Designing a nanobody against a CopC domain-containing protein from Stenotrophomonas

The target is a CopC domain-containing protein from Stenotrophomonas, whose sequence is: MSHSLFRPASLAVLMFGLAAAPWALAHPSLVRSSPAAGATVAPANQIELQFSERVLPRATRIELRMAHGRLQMAIPTASQQVSADGHTLRAGFEAPLSAGEYHLQWRAVGQDSHPITGDYRFTVK
The starting nanobody, numbered like the target from the first residue shown, is: QVQLVESGGGLVQSGDSLRLSCTASGRTFSTYDMGWYRQAPGKRRELVADIQPKGDPYYADSVKGRFTISRDNTKDTVYLQMNSLKPEDTAVYYCNAFRFEGFLNYWGKGTQVTVSS

Predicted complex (target, then binder):
């Protein structure tokens, strides 16, 4: 992911992100994902979202849709589980994702029980 | 569009029970995640309980075992049964309807629950 500069945490490049720190400590934010936002990837059968803080299992989940012409087709997950450390949501699928354009929507609930939402897109080819 | 109307709040004593109801107007109630949140003065709104369309409930640790969420799709209504109430349960309780498709997110106006010792 070319704009995954979110991770040069040990570099001075992160200094311009000062405005994000106060609210990031109060709410979960999406730190990275696989596939990354805007990426073009090979077929895979798993999606991972990594959050800035621990998120509540069962209350934190995603939905995935695939563009098909003007329609959006829901892609069911086989599983969605939060990791033992609470920072990673893993969504599994029964088969590798088909080639296409995808829209992932997520909802995360942190330790303060405040829900936050977001979304991103990626392509499978 | 969905409108949510809560009812059943009030003033009770510690140890009492209350049942909150939230009736939704609009179509497709059965497709929404329904939830109860609460907000005490000076605090952030917090999730109390959540129930998915298929009836898979979730509870915050602070209420697990005392509160029960349920839904009746024939009446477009979600309930919160609150047993063994404590003063720390005092808050405005809000009904929430959420659906990922379109990030549709609706809140009721809230109902006050006050638990005196």
């Amino acid at each position: 992911m070319s704009h995954s500069l979110f991770r040069p945490a040990s570099l001075a490049v992160l200094m311009f992100g000062l405005a994000a720190a106060p609210w990031a400590l109060a709410h979960p934010s999406l730190v990275r994902s696989s596939p990354a936002a805007g990426a073009t990837v090979a077929p895979a059968n798993q999606i991972e979202l990594q959050f800035s803080e621990r998120v509540l299992p069962r209350a934190t989940r995603i939905e995935l849709r695939m563009a098909h012409g003007r329609l959006q087709m829901a892609i069911p997950t086989a599983s969605q589980q939060v990791s033992a450390d609470g920072h990673t949501l893993r969504a599994g699928f029964e088969a590798p994702l088909s080639a296409g354009e995808y829209h992932l929507q997520w909802r995360a609930v942190g330790q303060d029980s405040h829900p936050i939402t977001g979304d991103y897109r990626f392509t499978v080819k | 569009q969905v409108q949510l109307v809560e009812s059943g709040g009030g003033l009770v004593q510690s140890g009492d029970s209350l049942r909150l109801s939230c009736t939704a107007s609009g179509r497709t109630f059965s497709t929404y995640d329904m939830g109860w949140y609460r907000q005490a003065p000076g605090k952030r709104r917090e999730l109390v309980a959540d129930i998915q369309p298929k009836g898979d409930p979730y509870y915050a640790d602070s209420v697990k075992g005392r509160f029960t969420i349920s839904r009746d799709n024939t009446k477009d209504t979600v309930y919160l049964q609150m047993n063994s109430l404590k003063p720390e349960d005092t808050a405005v309780y809000y009904c929430n309807a959420f659906r990922f498709e379109g990030f549709l997110n609706y809140w009721g106006k809230g109902t006050q629950v006050t638990v005196s010792s």
Every structure and every outcome described here is computed; nothing was measured at the bench.

The first design makes one swap in the binder's CDR3 loop, F103Q, and it ranks worse than the incumbent, which is the starting sequence. In the incumbent, F103 lies against the target's Q105, T117, G118 and D119. With Q103 the model no longer settles on a confident placement. A likely reason is that glutamine is polar and has no ring to cover that surface. F103 stays.

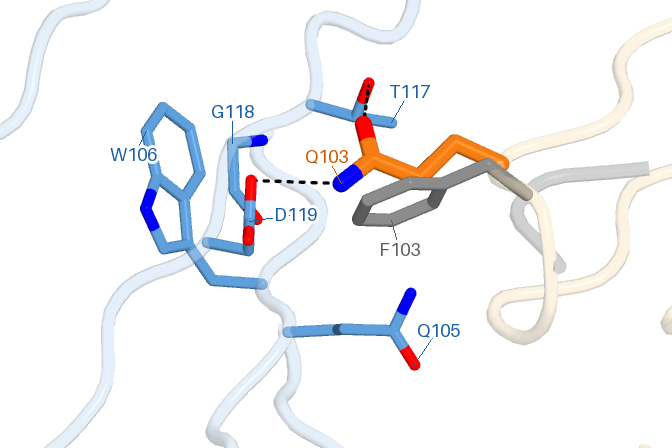
F103Q, with the old side chain in gray, the new one in orange and the target's Q105, W106, T117, G118 and D119 in blue. Throughout, dashed lines are the polar contacts of just the one model drawn; only those that persist from model to model count as bonds in the text.

The next design changes CDR2 with P57T, and it scores above the incumbent. The contacts don't explain why. Residue 57 only brushes the target's R58 before and after, while two modelled salt bridges disappear elsewhere: binder D50 with target R61, and binder D56 with target R58. T57 is carried forward all the same.

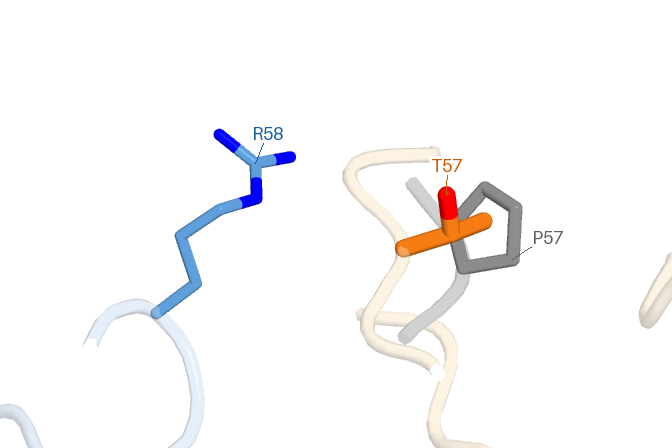
P57T beside the target's R58.

Three swaps come together next: D33N in CDR1, Y58W in CDR2 and F98L in CDR3. The design ranks far worse than the incumbent. Before the change, D33 forms a salt bridge with the target's R61, Y58 rests on R58 and A59, and F98 covers R107 and T117. Afterwards none of the three has a dependable position. Losing the negative charge facing R61 may contribute, but the trial can't divide the blame. The incumbent keeps D33, Y58 and F98.

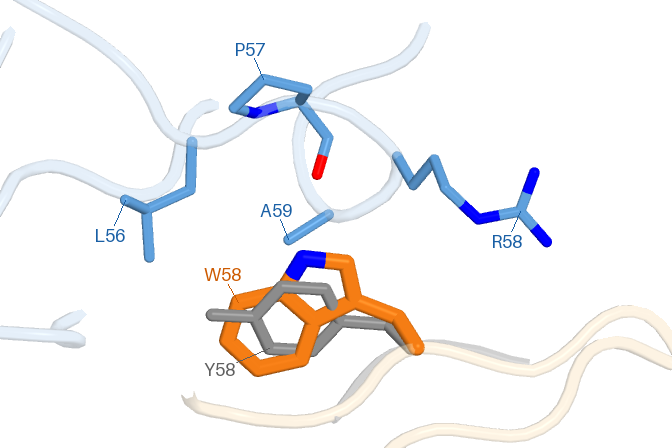
Y58W laid onto the earlier design's pose, with the target's L56, P57, R58 and A59.

The following design combines T28D in CDR1 with L104K/N105T in CDR3, and it scores far above the incumbent. None of these positions holds a steady contact with the target, before or after. Elsewhere, the side chain of binder Q52 gains a hydrogen bond to the backbone of target R58, while binder Y37 no longer rests on P115. These contacts are too slight to account for so large a predicted gain, and the three swaps can't be separated. All three join the incumbent.

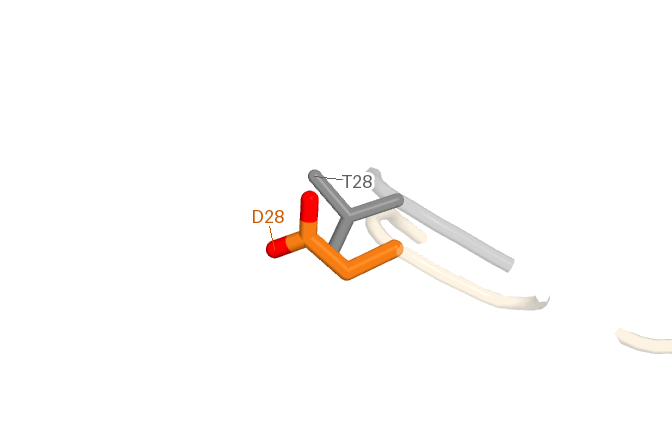
T28D, with no target residue close enough to be drawn.

D56S/Y58F/N96D comes next, two swaps in CDR2 and one in CDR3, and the design falls far below the incumbent. D56 had grazed the target's R58, Y58 had covered L56, R58 and A59, and N96 had touched R107 lightly. The new side chains have no trustworthy placement. D56S removes a negative charge near the positive R58, which may hurt, though any of the three could be responsible. None is kept.

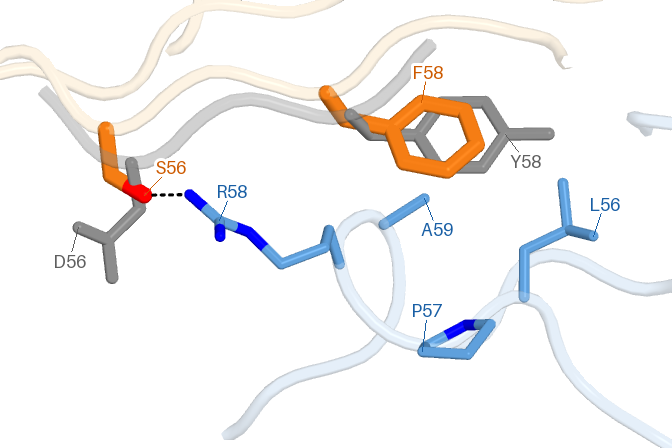
Y58F and D56S near the target's L56, P57, R58 and A59.

Another CDR3 design, F103L/K104L/T105N, ranks far worse than the incumbent. L103 still reaches the target's Q105, T117, G118 and D119, just as F103 did, and positions 104 and 105 remain without steady contacts. The model even adds contacts from the binder's Y37 and W107 to P115 and from its L47 to V109, while losing the salt bridge between binder R44 and target D112. The contact changes point both ways and don't settle the matter. The incumbent keeps F103, K104 and T105.

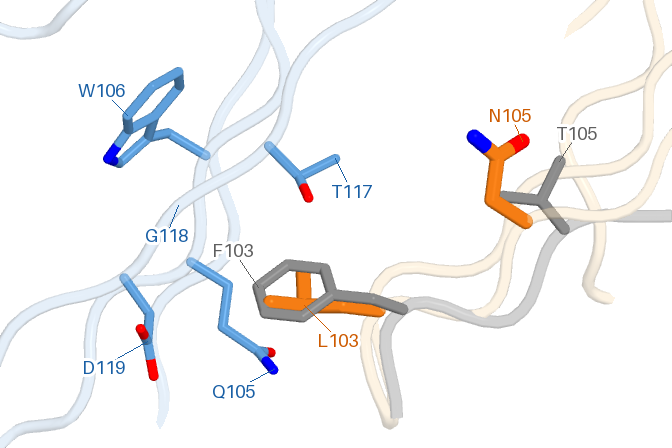
F103L and T105N, with the target's Q105, W106, T117, G118 and D119.

E101R/F103L/K104L, also in CDR3, scores below the incumbent. L103 again holds the four contacts of F103. At 101, the glutamate had only skimmed Q105, whereas the arginine lightly touches both Q105 and R65. Putting a positive charge near the positive R65 is a plausible handicap. Elsewhere Y37 regains P115, but the Q52 hydrogen bond to R58 and the contact of Y58 with L56 are lost. With three swaps at once, the cause stays open, and all are dropped.

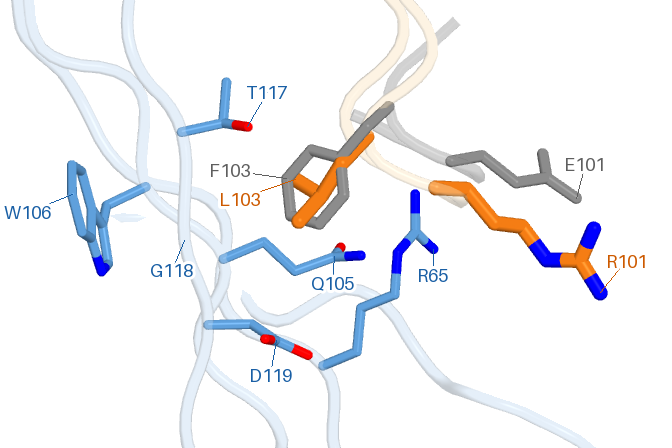
F103L and E101R, with the target's R65, Q105, W106, T117, G118 and D119.

In the next design, P53S/Y58R alters CDR2 and E101D shortens an acidic side chain in CDR3. It ranks far worse than the incumbent. P53 had grazed R61, Y58 had covered L56, R58 and A59, and E101 had brushed Q105; no confident arrangement replaces them. Y58R would set a positive side chain beside the target's own R58, a likely source of repulsion, but its share of the loss isn't isolated. The incumbent is unchanged.

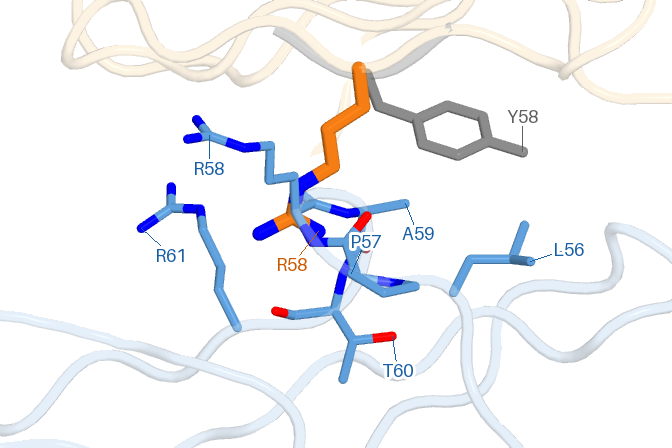
Y58R laid onto the earlier design's pose, with the target's L56, P57, R58, A59, T60 and R61.

D50F/K54T in CDR2 joins F103I in CDR3, and this design also lands far below the incumbent. D50 had formed a salt bridge with the target's R107, K54 had touched P76 in passing, and F103 had covered its usual four residues. The model can't place the replacements reliably. Phenylalanine can't supply the negative charge that D50 offers R107, which probably matters, although the other two swaps may contribute. D50, K54 and F103 remain.

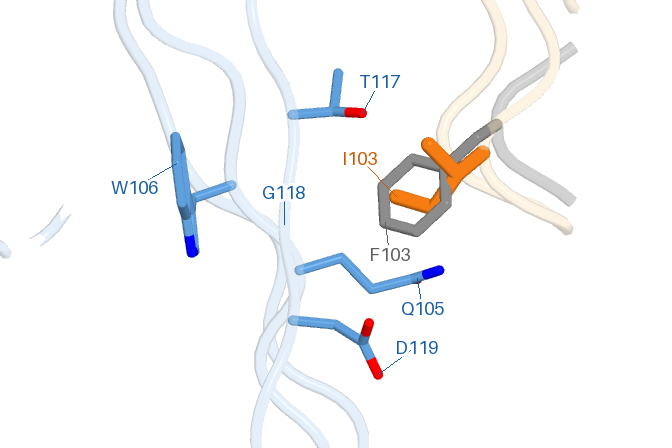
F103I, with the target's Q105, W106, T117, G118 and D119.

Two CDR3 phenylalanines change together in F100H/F103H, and the design ranks far worse than the incumbent. F100 is the broadest contact in the interface, lying across the target's R61, I62, E63, Q105, W106 and R107, with its backbone hydrogen-bonded to Q105. F103 covers the neighboring Q105, T117, G118 and D119. Neither histidine finds a confident position. Histidine keeps a ring but is more polar, which may suit these contacts less well. Both phenylalanines stay.

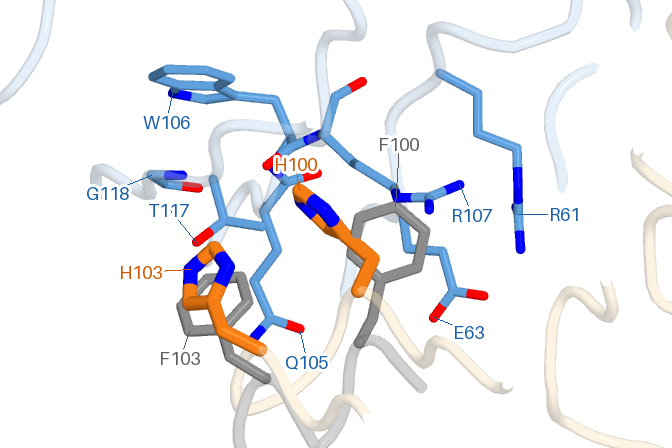
F100H and F103H laid onto the earlier design's pose, with the target's R61, E63, Q105, W106, R107, T117 and G118.

D56N in CDR2 and F98Y/F103Y in CDR3 make the next design, which scores far below the incumbent. Y98 keeps the contacts of F98 with the target's R107 and T117. Y103 gains a hydrogen bond to D119 but loses T117 and G118, and N56 has no steady contact where D56 had brushed R58. The salt bridge between binder R44 and target D112 also goes. Loss of the negative charge at 56 is one possible factor among several. No swap is retained.

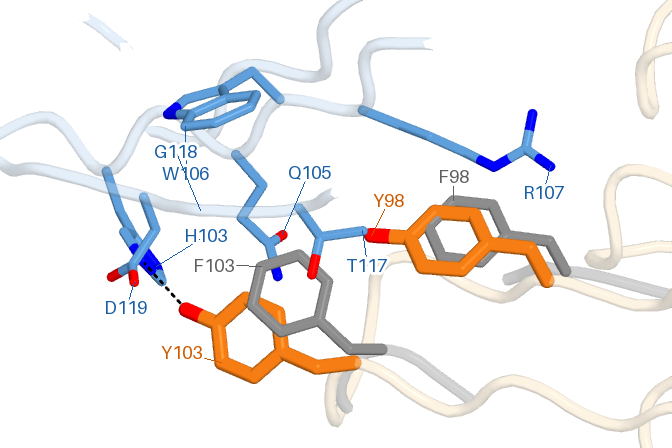
F103Y and F98Y, with the target's H103, Q105, W106, R107, T117, G118 and D119.

D33N now appears alone in CDR1, and the design ranks worse than the incumbent. The salt bridge from D33 to the target's R61 vanishes, and N33 merely grazes R107. Binder N96 gains a hydrogen bond to R107, but D50 loses its salt bridge with that same arginine, and R44 loses D112. Asparagine is similar in size to aspartate but uncharged, so the missing charge is the likeliest problem. D33 stays.

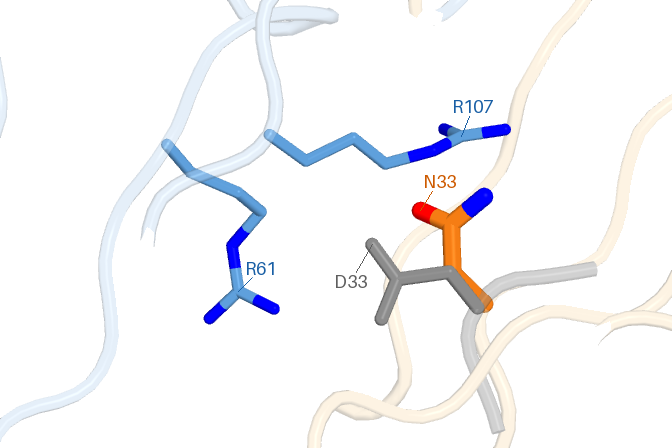
D33N, with the target's R61 and R107.

The CDR3 pair F98M/F100Y gives a design far below the incumbent. F98 had rested on R107 and T117, and F100 had spanned its six target residues while its backbone bonded to Q105. Neither new side chain can be placed with confidence. M98 gives up an aromatic ring and Y100 adds a polar hydroxyl, and either change could be costly here. F98 and F100 remain in the incumbent.

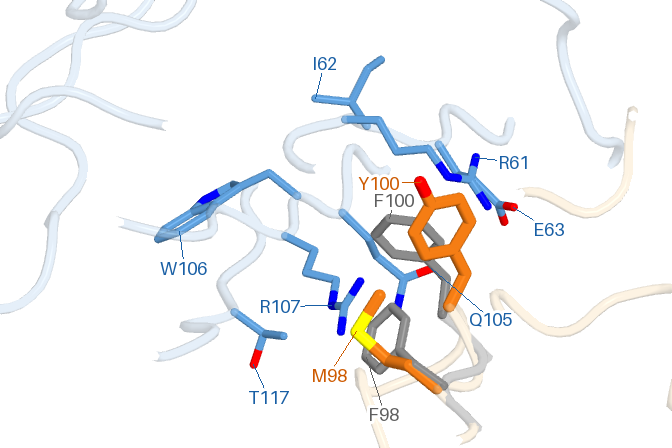
F100Y and F98M laid onto the earlier design's pose, with the target's R61, I62, E63, Q105, W106, R107 and T117.

D33E tests the same CDR1 position with the negative charge retained, and the design ranks far worse than the incumbent. D33 had paired with the target's R61; E33 yields no reliable arrangement. Glutamate is longer than aspartate, so the site probably depends on size as well as charge. D33 is kept.

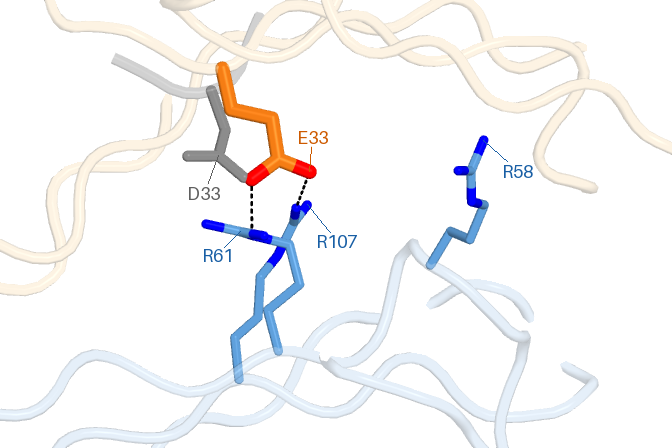
D33E, with the target's R58, R61 and R107.

F98V is a single CDR3 swap, and it drops the design far below the incumbent. F98 had covered the target's R107 and T117, while V98 has no confident placement. Valine is smaller and lacks a ring, so it probably covers less of this surface. F98 stays.

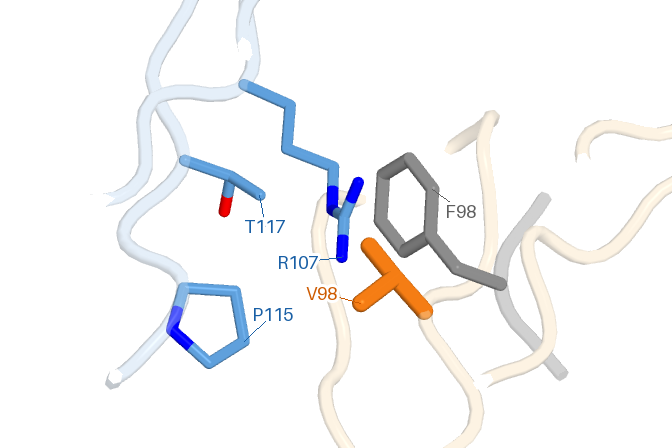
F98V, with the target's R107, P115 and T117.

T57D in CDR2 is paired with F103L in CDR3, and this design scores above the incumbent. T57 had only brushed the target's R58; at D57 the binder's backbone hydrogen-bonds to it. L103 keeps all four contacts of F103. Y37 now rests on S113 and N96 hydrogen-bonds to R107, though R44 loses its salt bridge with D112. A negative charge near R58 may help, but the two swaps aren't separated. Both D57 and L103 are carried forward.

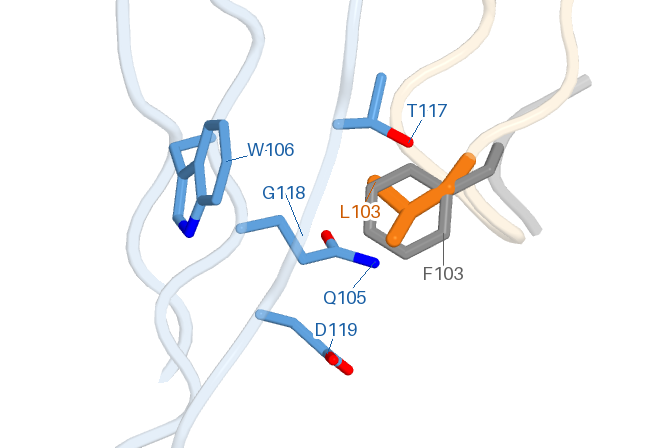
F103L, with the target's Q105, W106, T117, G118 and D119.

F100G/L103G strips two CDR3 side chains from the new incumbent, and the design ranks far worse. F100 had spanned R61, I62, E63, Q105, W106 and R107, and L103 had covered Q105, T117, G118 and D119. With glycine at both positions, no dependable pose remains. Glycine has no side chain beyond hydrogen to replace those contacts, a likely reason for the loss. F100 and L103 stay.

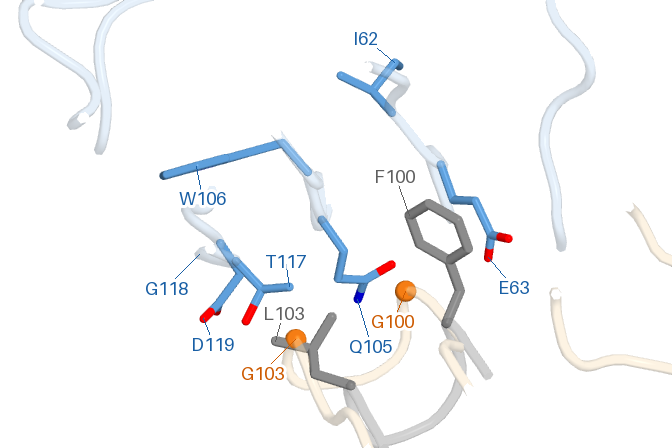
F100G and L103G, with the target's I62, E63, Q105, W106, T117, G118 and D119.

L103P changes one CDR3 residue, and the design scores far below the incumbent. L103's contacts with Q105, T117, G118 and D119 disappear, and P103 makes no steady ones of its own. The hydrogen bond from N96 to R107 is lost too. Proline's rigid ring may fit this stretch of loop poorly. L103 is retained.

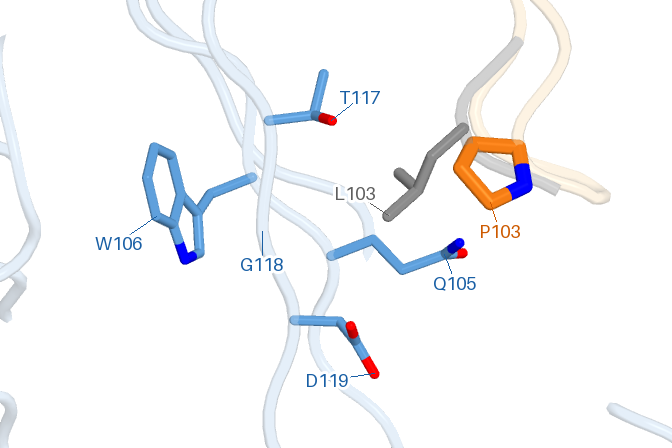
L103P, with the target's Q105, W106, T117, G118 and D119.

The overall best is therefore the design carrying T28D/P57D/F103L/L104K/N105T relative to the start. It ranks far better than the starting sequence, and its modelled interface is confident: QVQLVESGGGLVQSGDSLRLSCTASGRDFSTYDMGWYRQAPGKRRELVADIQPKGDDYYADSVKGRFTISRDNTKDTVYLQMNSLKPEDTAVYYCNAFRFEGLKTYWGKGTQVTVSS

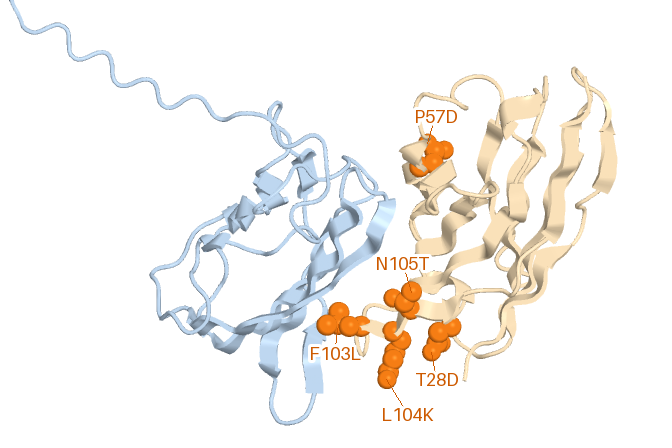
The whole final complex, with the target in pale blue, the binder in pale orange and the side chains that differ from the start as orange spheres.

What the predictions favor on this target is a set of acidic side chains facing its arginines, beside a hydrophobic CDR3. The clearest charge lesson is at binder position 33, opposite R61: aspartate outranks both asparagine and the longer glutamate in single swaps. D50, facing R107, and D56, near R58, also look worth keeping, though they were replaced only alongside other residues. Position 57 tolerates change: threonine alone improves on proline, and aspartate arrives in a better-ranked pair.

In CDR3, F98 should stay aromatic and nonpolar against R107 and T117. Valine fails there alone; leucine, methionine and tyrosine fail only in combinations. F100 has the widest reach, and histidine, tyrosine and glycine all appear in far worse designs, though never alone. Position 103 wants a hydrophobic side chain over Q105, T117, G118 and D119. Phenylalanine and leucine both serve, while glutamine and proline do poorly by themselves. Being hydrophobic isn't a guarantee, since isoleucine sits in a failed combination.

Y58 is best left over L56, R58 and A59, with arginine an especially doubtful replacement beside R58. K104 and T105 came in with a large predicted gain despite lacking steady contacts, so they merit keeping, but their separate effects are unknown. Above all, avoid giving up the charge at 33 or the aromatic ring at 98, and don't judge a swap by its contact list alone.